A tryptophan sits on a helix at one end of this binding site, its broad ring available to a partner, while glutamates dot much of the remaining surface. The target is a type II toxin-antitoxin system death-on-curing family toxin from a Candidatus Aenigmatarchaeota archaeon, possibly just one domain of it.

Target sequence: MKVVYLTIEEVVKIHEDMIKETGGHPGIISYGNLDFTVNQAKIPKNIERIATTLFYGILTSHPFIDGNKRTAISVLETFLEENDARLVAKNEELWNIVHIVSEGKLKFEEVVKWIKEVVKW

The starting design is an arginine-rich minibinder of 77 residues. Its first helix lies along the site, and its second reaches one edge.

Starting binder: PLSRVIRRLRRVIRVLQIMYLMDKERAEKRARSGRGRDGEEAAEEERLRLEEIERRLARLERALAREEAREEREERR

Predicted complex (target, then binder):
Amino acid sequence: MKVVYLTIEEVVKIHEDMIKETGGHPGIISYGNLDFTVNQAKIPKNIERIATTLFYGILTSHPFIDGNKRTAISVLETFLEENDARLVAKNEELWNIVHIVSEGKLKFEEVVKWIKEVVKW
Amino acid sequence: PLSRVIRRLRRVIRVLQIMYLMDKERAEKRARSGRGRDGEEAAEEERLRLEEIERRLARLERALAREEAREEREERR
Repeated sequence: MKVVYLTIEEVVKIHEDMIKETGGHPGIISYGNLDFTVNQAKIPKNIERIATTLFYGILTSHPFIDGNKRTAISVLETFLEENDARLVAKNEELWNIVHIVSEGKLKFEEVVKWIKEVVKW
Repeated sequence: PLSRVIRRLRRVIRVLQIMYLMDKERAEKRARSGRGRDGEEAAEEERLRLEEIERRLARLERALAREEAREEREERR
């Protein structure tokens, strides 16, 4: 079974579309952080760890000028759906996780555990 | 399987719902602590943002319903 990876161009498109639909200012503040995140996401072999790498990387490295939280959520959902999975977390739970990760209060492996609990195949 | 358009609409709707929760919590927090002219101006800006989110949600939810109806008709034939 072959993983469908997101390219940098696809992640940028997701960001631009999200800002267009929800308001704010599109743009990349650190291409290097974005490039690192996307390339790191190609190293793990299972879907949950790849998804975590994208989600965690955007939230913690802030590659975009605005909408990093919104983009991280949409990138996570898009990646899972492209790989025949769905994110089934409640909005309040997702909001809390995004907040805690953004503040540096949750480790990578704890996010992997959470994603495994909220993905439906 | 759900179409790509329907999945995209659902993702945007979820993000707007989360933004609404965030802004509503911020408004409630400010109401407990903020006072004066600066607080009143900030409260009005927050109300306008919440109203804009509600308008965007309503528009996208109608678009989603149209796409779901189209897909349902296609599945029958």

Every structure and every shift in binding described here comes from computation, and none has been checked by experiment. Each step makes several replacements in the binder and is compared with the parent sequence, the best design up to that point.

## Step 1: Positions 7, 11 and 17

With arginine 7 to lysine, arginine 11 to glutamate and glutamine 17 to threonine, predicted binding is sharply reduced. In the parent, binder Arg11 hydrogen bonds to target Thr78 and forms a salt bridge with target Glu81, which binder Arg7 also touches. Binder Gln17 hydrogen bonds to target Asn91.

The variant cannot be placed reliably, so its contacts are unknown. A negative charge facing target Glu77 and Glu81 is a plausible problem, and the starting design remains the parent.

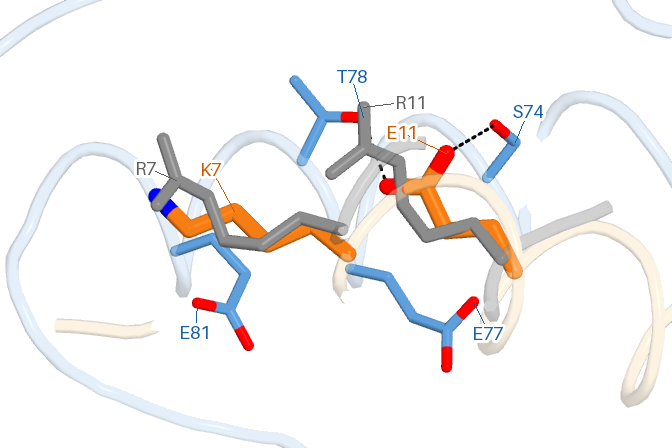
Arginine 11 to glutamate and arginine 7 to lysine near target Glu77, Thr78 and Glu81, with old side chains gray, new ones orange and target residues blue. These views use one predicted model apiece and draw its polar contacts as dashes; the description keeps to bonds found in a majority of the models.

## Step 2: Positions 11, 17 and 56

Predicted affinity decreases with arginine 11 to isoleucine, glutamine 17 to arginine and arginine 56 to tyrosine. Binder Ile11 rests against target Ser74 and Glu77 but has no polar group for Thr78 or Glu81. Binder Arg17 touches target Asn91 without the old hydrogen bond, and binder Tyr56 gives up the bond to the target's Glu21 backbone.

Binder Arg10 picks up a salt bridge to target Glu81, apparently too little to compensate. The parent stays.

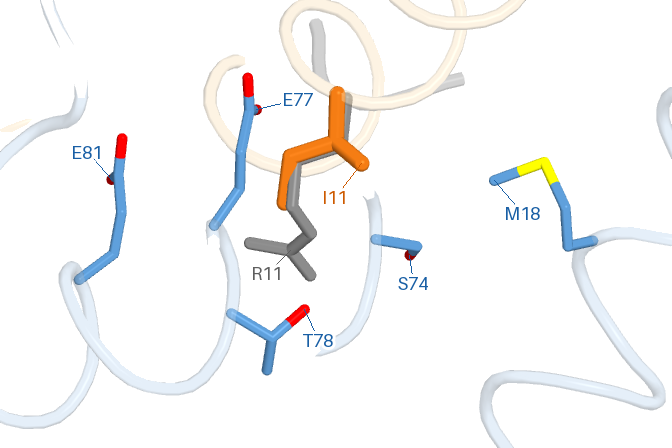
Arginine 11 to isoleucine beside target Ser74, Glu77, Thr78 and Glu81.

## Step 3: Positions 12, 25 and 38

Valine 12 to isoleucine, glutamate 25 to histidine and aspartate 38 to asparagine make the design more likely to bind, by the model. Binder Ile12 lies against target Glu21 as valine did, with an extra carbon. Binder His25 keeps the contact with target Trp95, now offering a ring, and position 38 has no lasting contact before or after.

Salt bridges also appear from binder Arg7 to target Glu81 and from binder Arg8 to target Asp17. Shedding negative charge may help against this acidic surface, though no replacement can be credited alone. All three carry forward into the new parent.

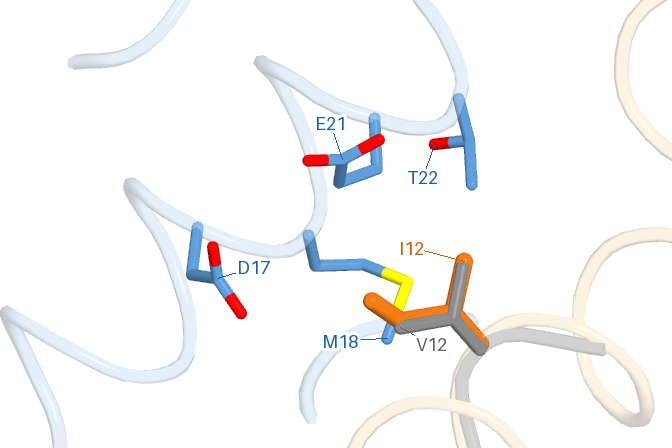
Valine 12 to isoleucine with target Asp17, Met18, Glu21 and Thr22.

## Step 4: Positions 11, 12 and 14

Arginine 11 to asparagine, isoleucine 12 to asparagine and arginine 14 to serine cause a large decrease in predicted affinity. The parent's Arg14 forms a salt bridge with target Glu77 and hydrogen bonds to target Asn91 and the backbone of Leu87 and Ala89. Arginine suits this spot because its long arm ends in a charged group that donates hydrogen bonds in several directions.

Binder Ser14 manages only a hydrogen bond to target Glu77. Binder Asn11 loses target Thr78 and Glu81, while binder Asn12 still touches target Glu21. Lost reach is a likely explanation, and the variant is dropped.

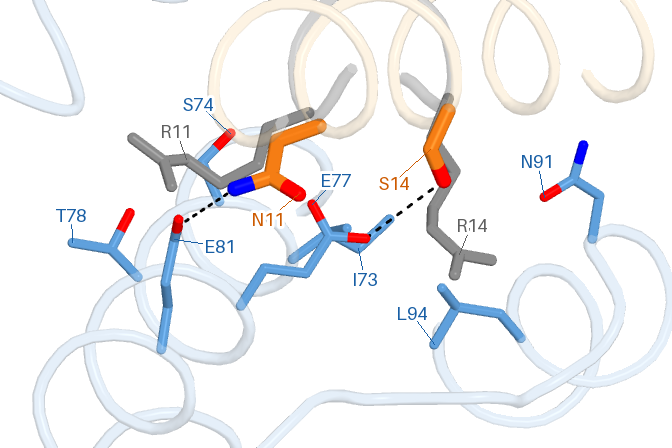
Arginine 14 to serine and arginine 11 to asparagine near target Glu77, Thr78, Glu81 and Asn91.

## Step 5: Positions 7, 11 and 17

After arginine 7 to glutamate, arginine 11 to valine and glutamine 17 to glutamate, predicted binding is reduced. Binder Glu7 trades a salt bridge for a position close to the like charges of target Glu81 and Glu82. Binder Val11 touches target Ser74 and Glu77 but cannot hydrogen bond through its side chain.

Binder Glu17 preserves the bond to target Asn91, so positions 7 and 11 are the likelier causes. The parent is retained.

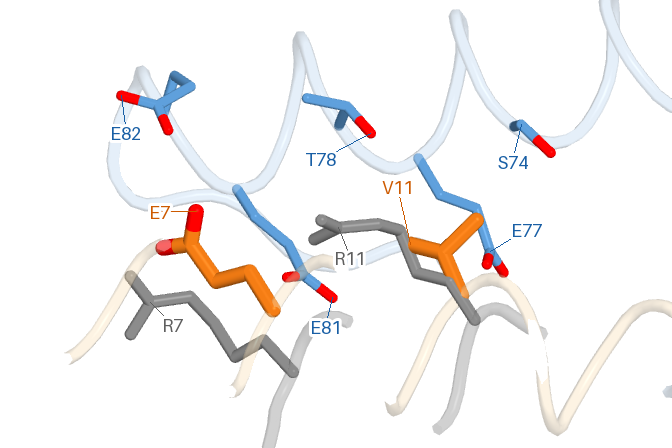
Arginine 11 to valine and arginine 7 to glutamate facing target Ser74, Glu77, Glu81 and Glu82.

## Step 6: Positions 11, 14 and 56

Arginine 11 to leucine, arginine 14 to threonine and arginine 56 to histidine leave the design far less likely to bind, by the model. Binder Leu11 finds packing against target Met18, Ser74 and Glu77, but binder Thr14 merely grazes the target. Binder His56 keeps the hydrogen bond to the target's Glu21 backbone while losing the packing on Glu21 and Thr22.

The new hydrophobic contact does not seem to repay the lost salt bridges, and nothing is kept.

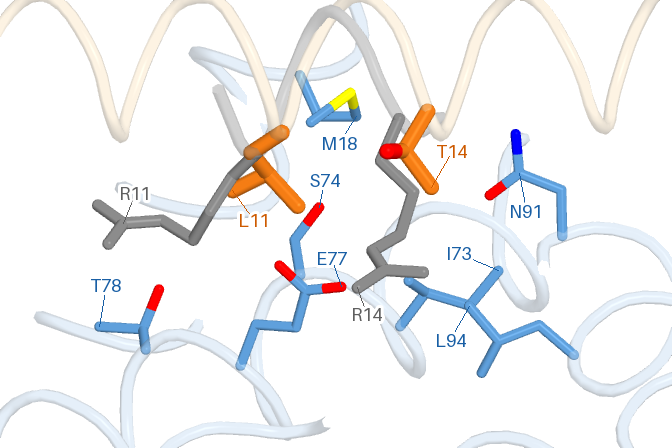
Arginine 14 to threonine and arginine 11 to leucine among target Met18, Ser74, Glu77 and Asn91.

## Step 7: Positions 19, 21 and 56

Predicted affinity decreases steeply with methionine 19 to isoleucine, leucine 21 to phenylalanine and arginine 56 to glutamate. Binder Ile19 touches target Thr22 and Arg70, just as methionine did. Binder Phe21 keeps target Glu92 but loses Trp95, despite being aromatic itself.

Binder Glu56 loses the backbone hydrogen bond and brings negative charge close to target Glu21. That repulsion and the lost tryptophan contact may both matter. The parent stands.

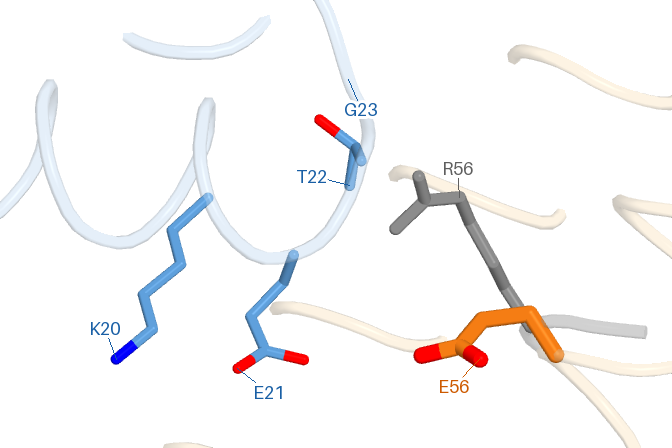
Arginine 56 to glutamate next to target Lys20, Glu21, Thr22 and Gly23.

## Step 8: Positions 7, 12 and 56

The combination of arginine 7 to lysine, isoleucine 12 to threonine and arginine 56 to alanine greatly reduces predicted binding. Binder Lys7 keeps its charge yet only brushes target Glu81. Binder Thr12 still meets target Glu21 with a smaller, more polar side chain, and binder Ala56 falls out of contact.

The salt bridge from binder Arg4 to target Glu82 also disappears. These scattered losses may add up, and the variant is set aside.

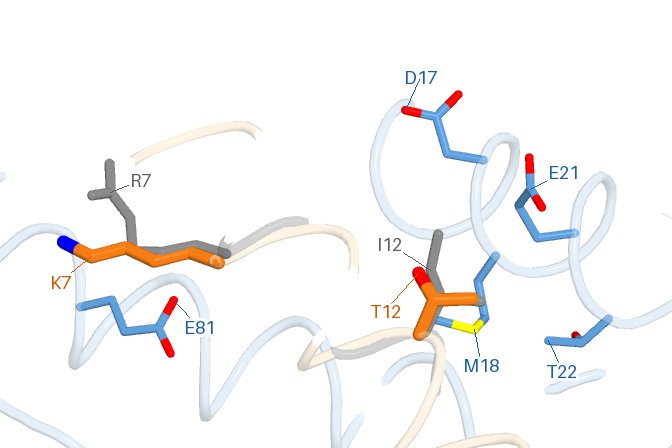
Isoleucine 12 to threonine and arginine 7 to lysine, with target Asp17, Glu21 and Glu81.

## Step 9: Positions 11, 14 and 56

By the model, the design is much less likely to bind with arginine 11 to leucine, arginine 14 to lysine and arginine 56 to leucine. Binder Lys14 retains the salt bridge to target Glu77 but none of the hydrogen bonds to Leu87, Ala89 or Asn91. Binder Leu11 packs as in step 6, and binder Leu56 scarcely reaches target Glu21.

Charge alone therefore does not reproduce the contacts of binder Arg14, although the other replacements may share the cost. The parent is unchanged.

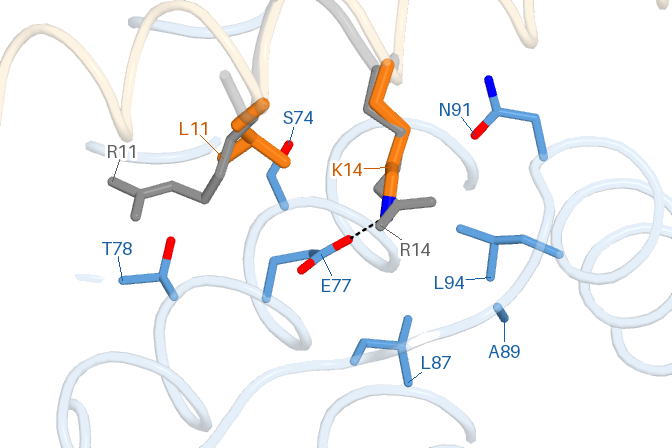
Arginine 14 to lysine and arginine 11 to leucine near target Glu77, Leu87, Ala89 and Asn91.

## Step 10: Positions 11, 14 and 25

With arginine 11 to glutamine, arginine 14 to glutamine and histidine 25 to phenylalanine, predicted affinity decreases. Binder Gln11 hydrogen bonds to target Ser74, Thr78 and Glu81, while binder Gln14 holds only target Asn91. Neither can form a salt bridge, and binder Phe25 loses touch with target Trp95.

The decline is smaller than in the earlier steps that replaced both arginines, perhaps because glutamine preserves some polar bonding. These replacements are not adopted.

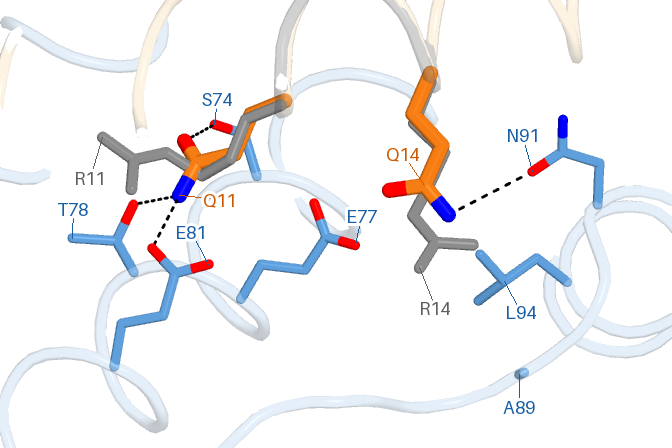
Arginine 14 to glutamine and arginine 11 to glutamine beside target Ser74, Thr78, Glu81 and Asn91.

## Step 11: Positions 2, 21 and 22

Predicted binding is improved by leucine 2 to proline, leucine 21 to isoleucine and methionine 22 to glutamate. Binder Ile21 adds target Asn91 to the existing contacts with Glu92 and Trp95. Binder Glu22 exchanges methionine's packing on target Trp95 for a hydrogen bond to His99. Position 2, in a loop, stays clear of the target.

Nearby, binder His25 gains a hydrogen bond to target Glu92 and binder Ile18 reaches target Ile73, though binder Arg7 loses its salt bridge. A better fit around the tryptophan may explain the shared gain. This variant becomes the parent.

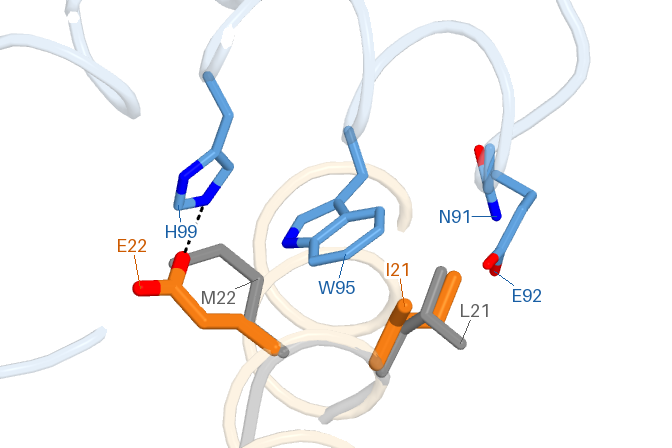
Leucine 21 to isoleucine and methionine 22 to glutamate with target Asn91, Glu92, Trp95 and His99.

## Step 12: Positions 11, 16 and 19

Arginine 11 to serine, leucine 16 to methionine and methionine 19 to isoleucine bring a large reduction in predicted binding. Binder Ser11 hydrogen bonds to target Ser74 and Glu77 but no longer reaches Thr78 or Glu81. The salt bridge from binder Arg8 to target Glu21 also goes.

Binder Met16 and Ile19 keep their predecessors' partners, which points toward position 11. However, Ile19 also appeared in step 7, so it may carry a cost that the contacts do not reveal. The parent stays.

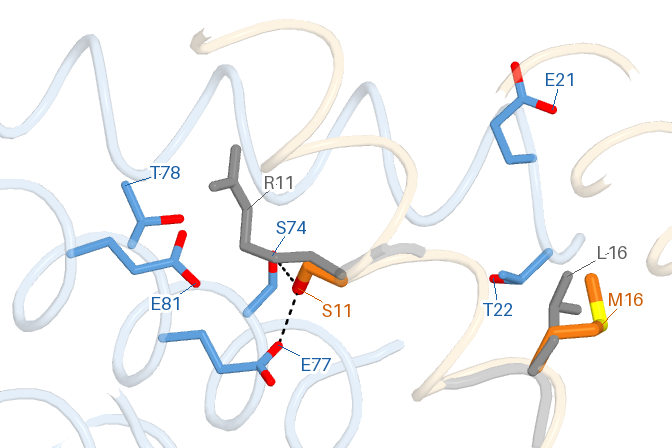
Arginine 11 to serine and leucine 16 to methionine, with target Thr22, Ser74, Glu77 and Glu81.

## Step 13: Positions 1, 17 and 43

Proline 1 to asparagine, glutamine 17 to glutamate and alanine 43 to isoleucine leave predicted binding essentially unchanged. Binder positions 1 and 43 make no stable contact in either form. Binder Glu17 keeps the hydrogen bond to target Asn91, whose neutral amide can donate to either glutamine or glutamate.

This supports the idea that the decrease in step 5 arose at positions 7 and 11. With no clear gain, the parent is retained.

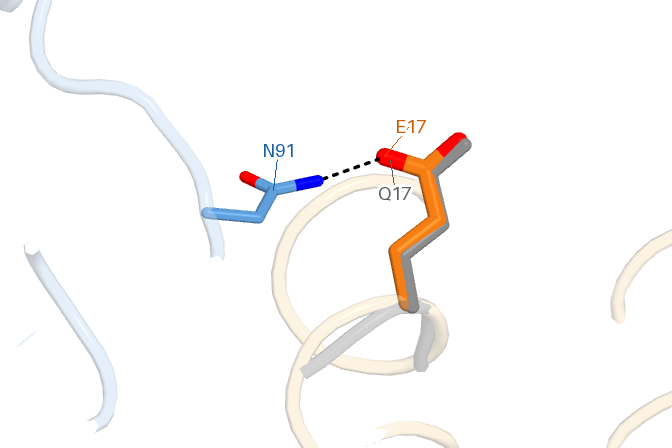
Glutamine 17 to glutamate beside target Asn91.

## Step 14: Positions 4, 7 and 18

Predicted affinity holds about steady with arginine 4 to lysine, arginine 7 to leucine and isoleucine 18 to valine. Binder Lys4 loses the salt bridge to target Glu82, and binder Leu7 lies against target Glu81 as arginine did. Binder Val18 loses target Ile73 but keeps Asn91, Leu94 and Trp95.

The charges at this end of the helix appear dispensable, and position 18 seems to tolerate a slightly smaller hydrophobic group. None of the replacements carries forward.

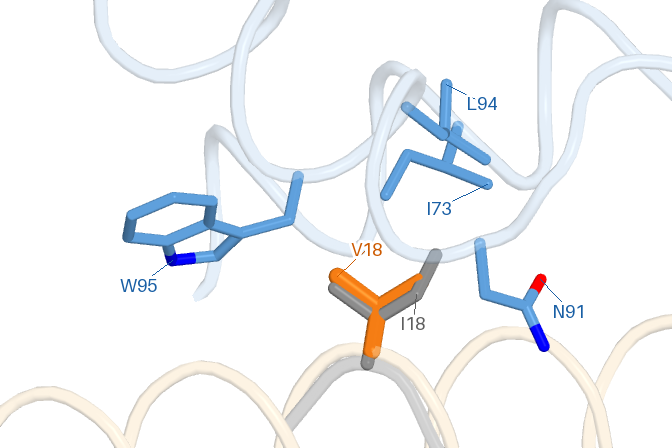
Isoleucine 18 to valine among target Ile73, Asn91, Leu94 and Trp95.

## Step 15: Positions 12, 22 and 59

Isoleucine 12 to threonine, glutamate 22 to glycine and arginine 59 to phenylalanine make the design less likely to bind, by the model. Binder Thr12 still touches target Glu21, but binder Phe59 loses the salt bridge to it. Binder Gly22 has no side chain to bond with target His99, and glycine also tends to destabilize helices.

Any of these could contribute, and the parent remains in place.

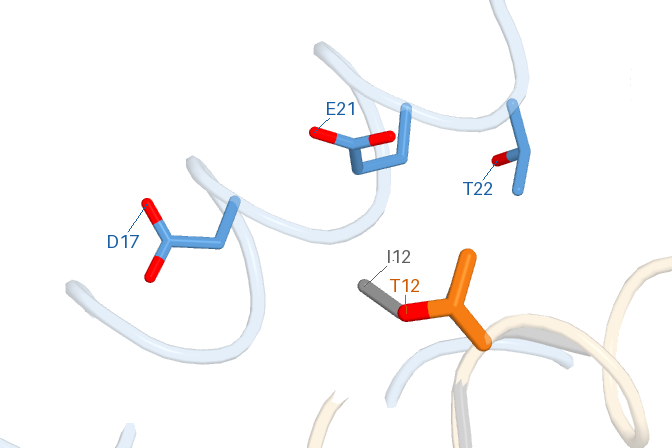
Isoleucine 12 to threonine near target Asp17, Glu21 and Thr22.

## Step 16: Positions 11, 15 and 56

With arginine 11 to histidine, valine 15 to proline and arginine 56 to glutamine, predicted binding is roughly unchanged. Binder His11 lacks the salt bridge but keeps arginine's packing on target Glu77, Thr78 and Glu81, and hydrogen bonds to the latter two. Binder Gln56 bonds to the backbone of target Thr22 in place of Glu21.

Binder Pro15 keeps valine's contacts with target Met18, Arg70 and Ile73 and adds Ser74, although proline usually strains a helix. The result suggests that arginine is not essential at 11 or 56 if packing and hydrogen bonds both survive. The parent is kept.

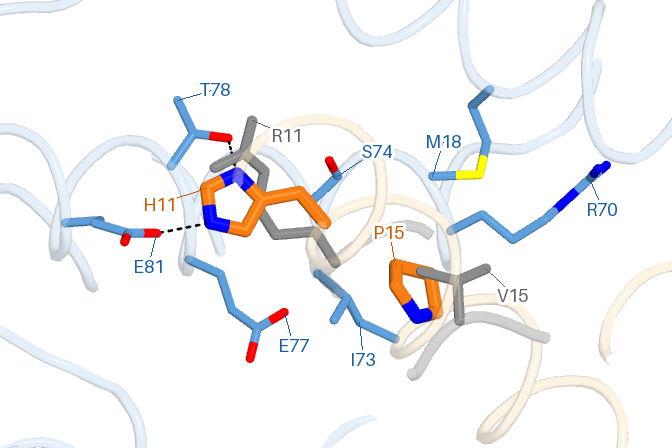
Arginine 11 to histidine and valine 15 to proline with target Met18, Arg70, Ser74, Thr78 and Glu81.

## What this target wants

The best design comes from step 11. It combines Ile12, His25 and Asn38 with Pro2, Ile21 and Glu22, has a confidently modelled interface, and is predicted to bind better than the start.

Final binder: PPSRVIRRLRRIIRVLQIMYIEDKHRAEKRARSGRGRNGEEAAEEERLRLEEIERRLARLERALAREEAREEREERR

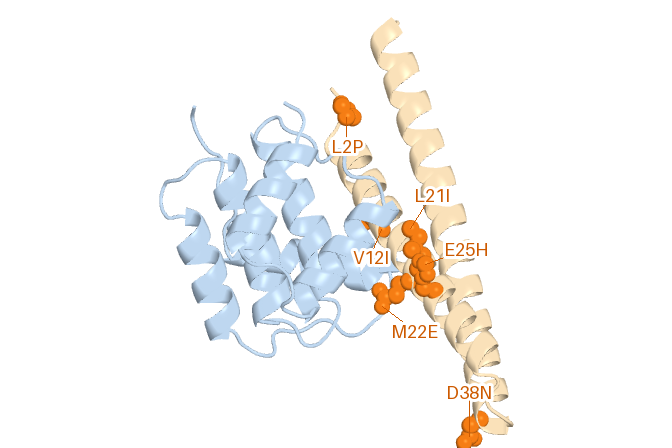
The final complex, with the target pale blue, the binder pale orange and side chains that differ from the start as orange spheres.

The predictions favor arginine at binder position 14, where it links target Glu77 to Asn91 and the neighboring loop backbone. At 11 they favor a side chain that both packs and hydrogen bonds at target Thr78 and Glu81: arginine, or possibly histidine. Around target Glu21 and Thr22, they favor binder arginines at 8, 56 and 59, with glutamine a possible alternative at 56.

Hydrophobic binder residues at 12, 15, 16, 18, 19 and 21 supply the modelled packing, with Ile18 and Ile21 against target Trp95. Beyond them, the favored design uses polar Glu22 and His25 to bond with target His99 and Glu92. Binder positions 4, 7 and 17 look more forgiving.

Since replacements always came in groups, these preferences are inferences. The predictions argue against acidic residues at binder positions 7, 11 and 56, short or purely hydrophobic side chains at 11 and 56, small polar residues at 12, and giving up arginine at 14.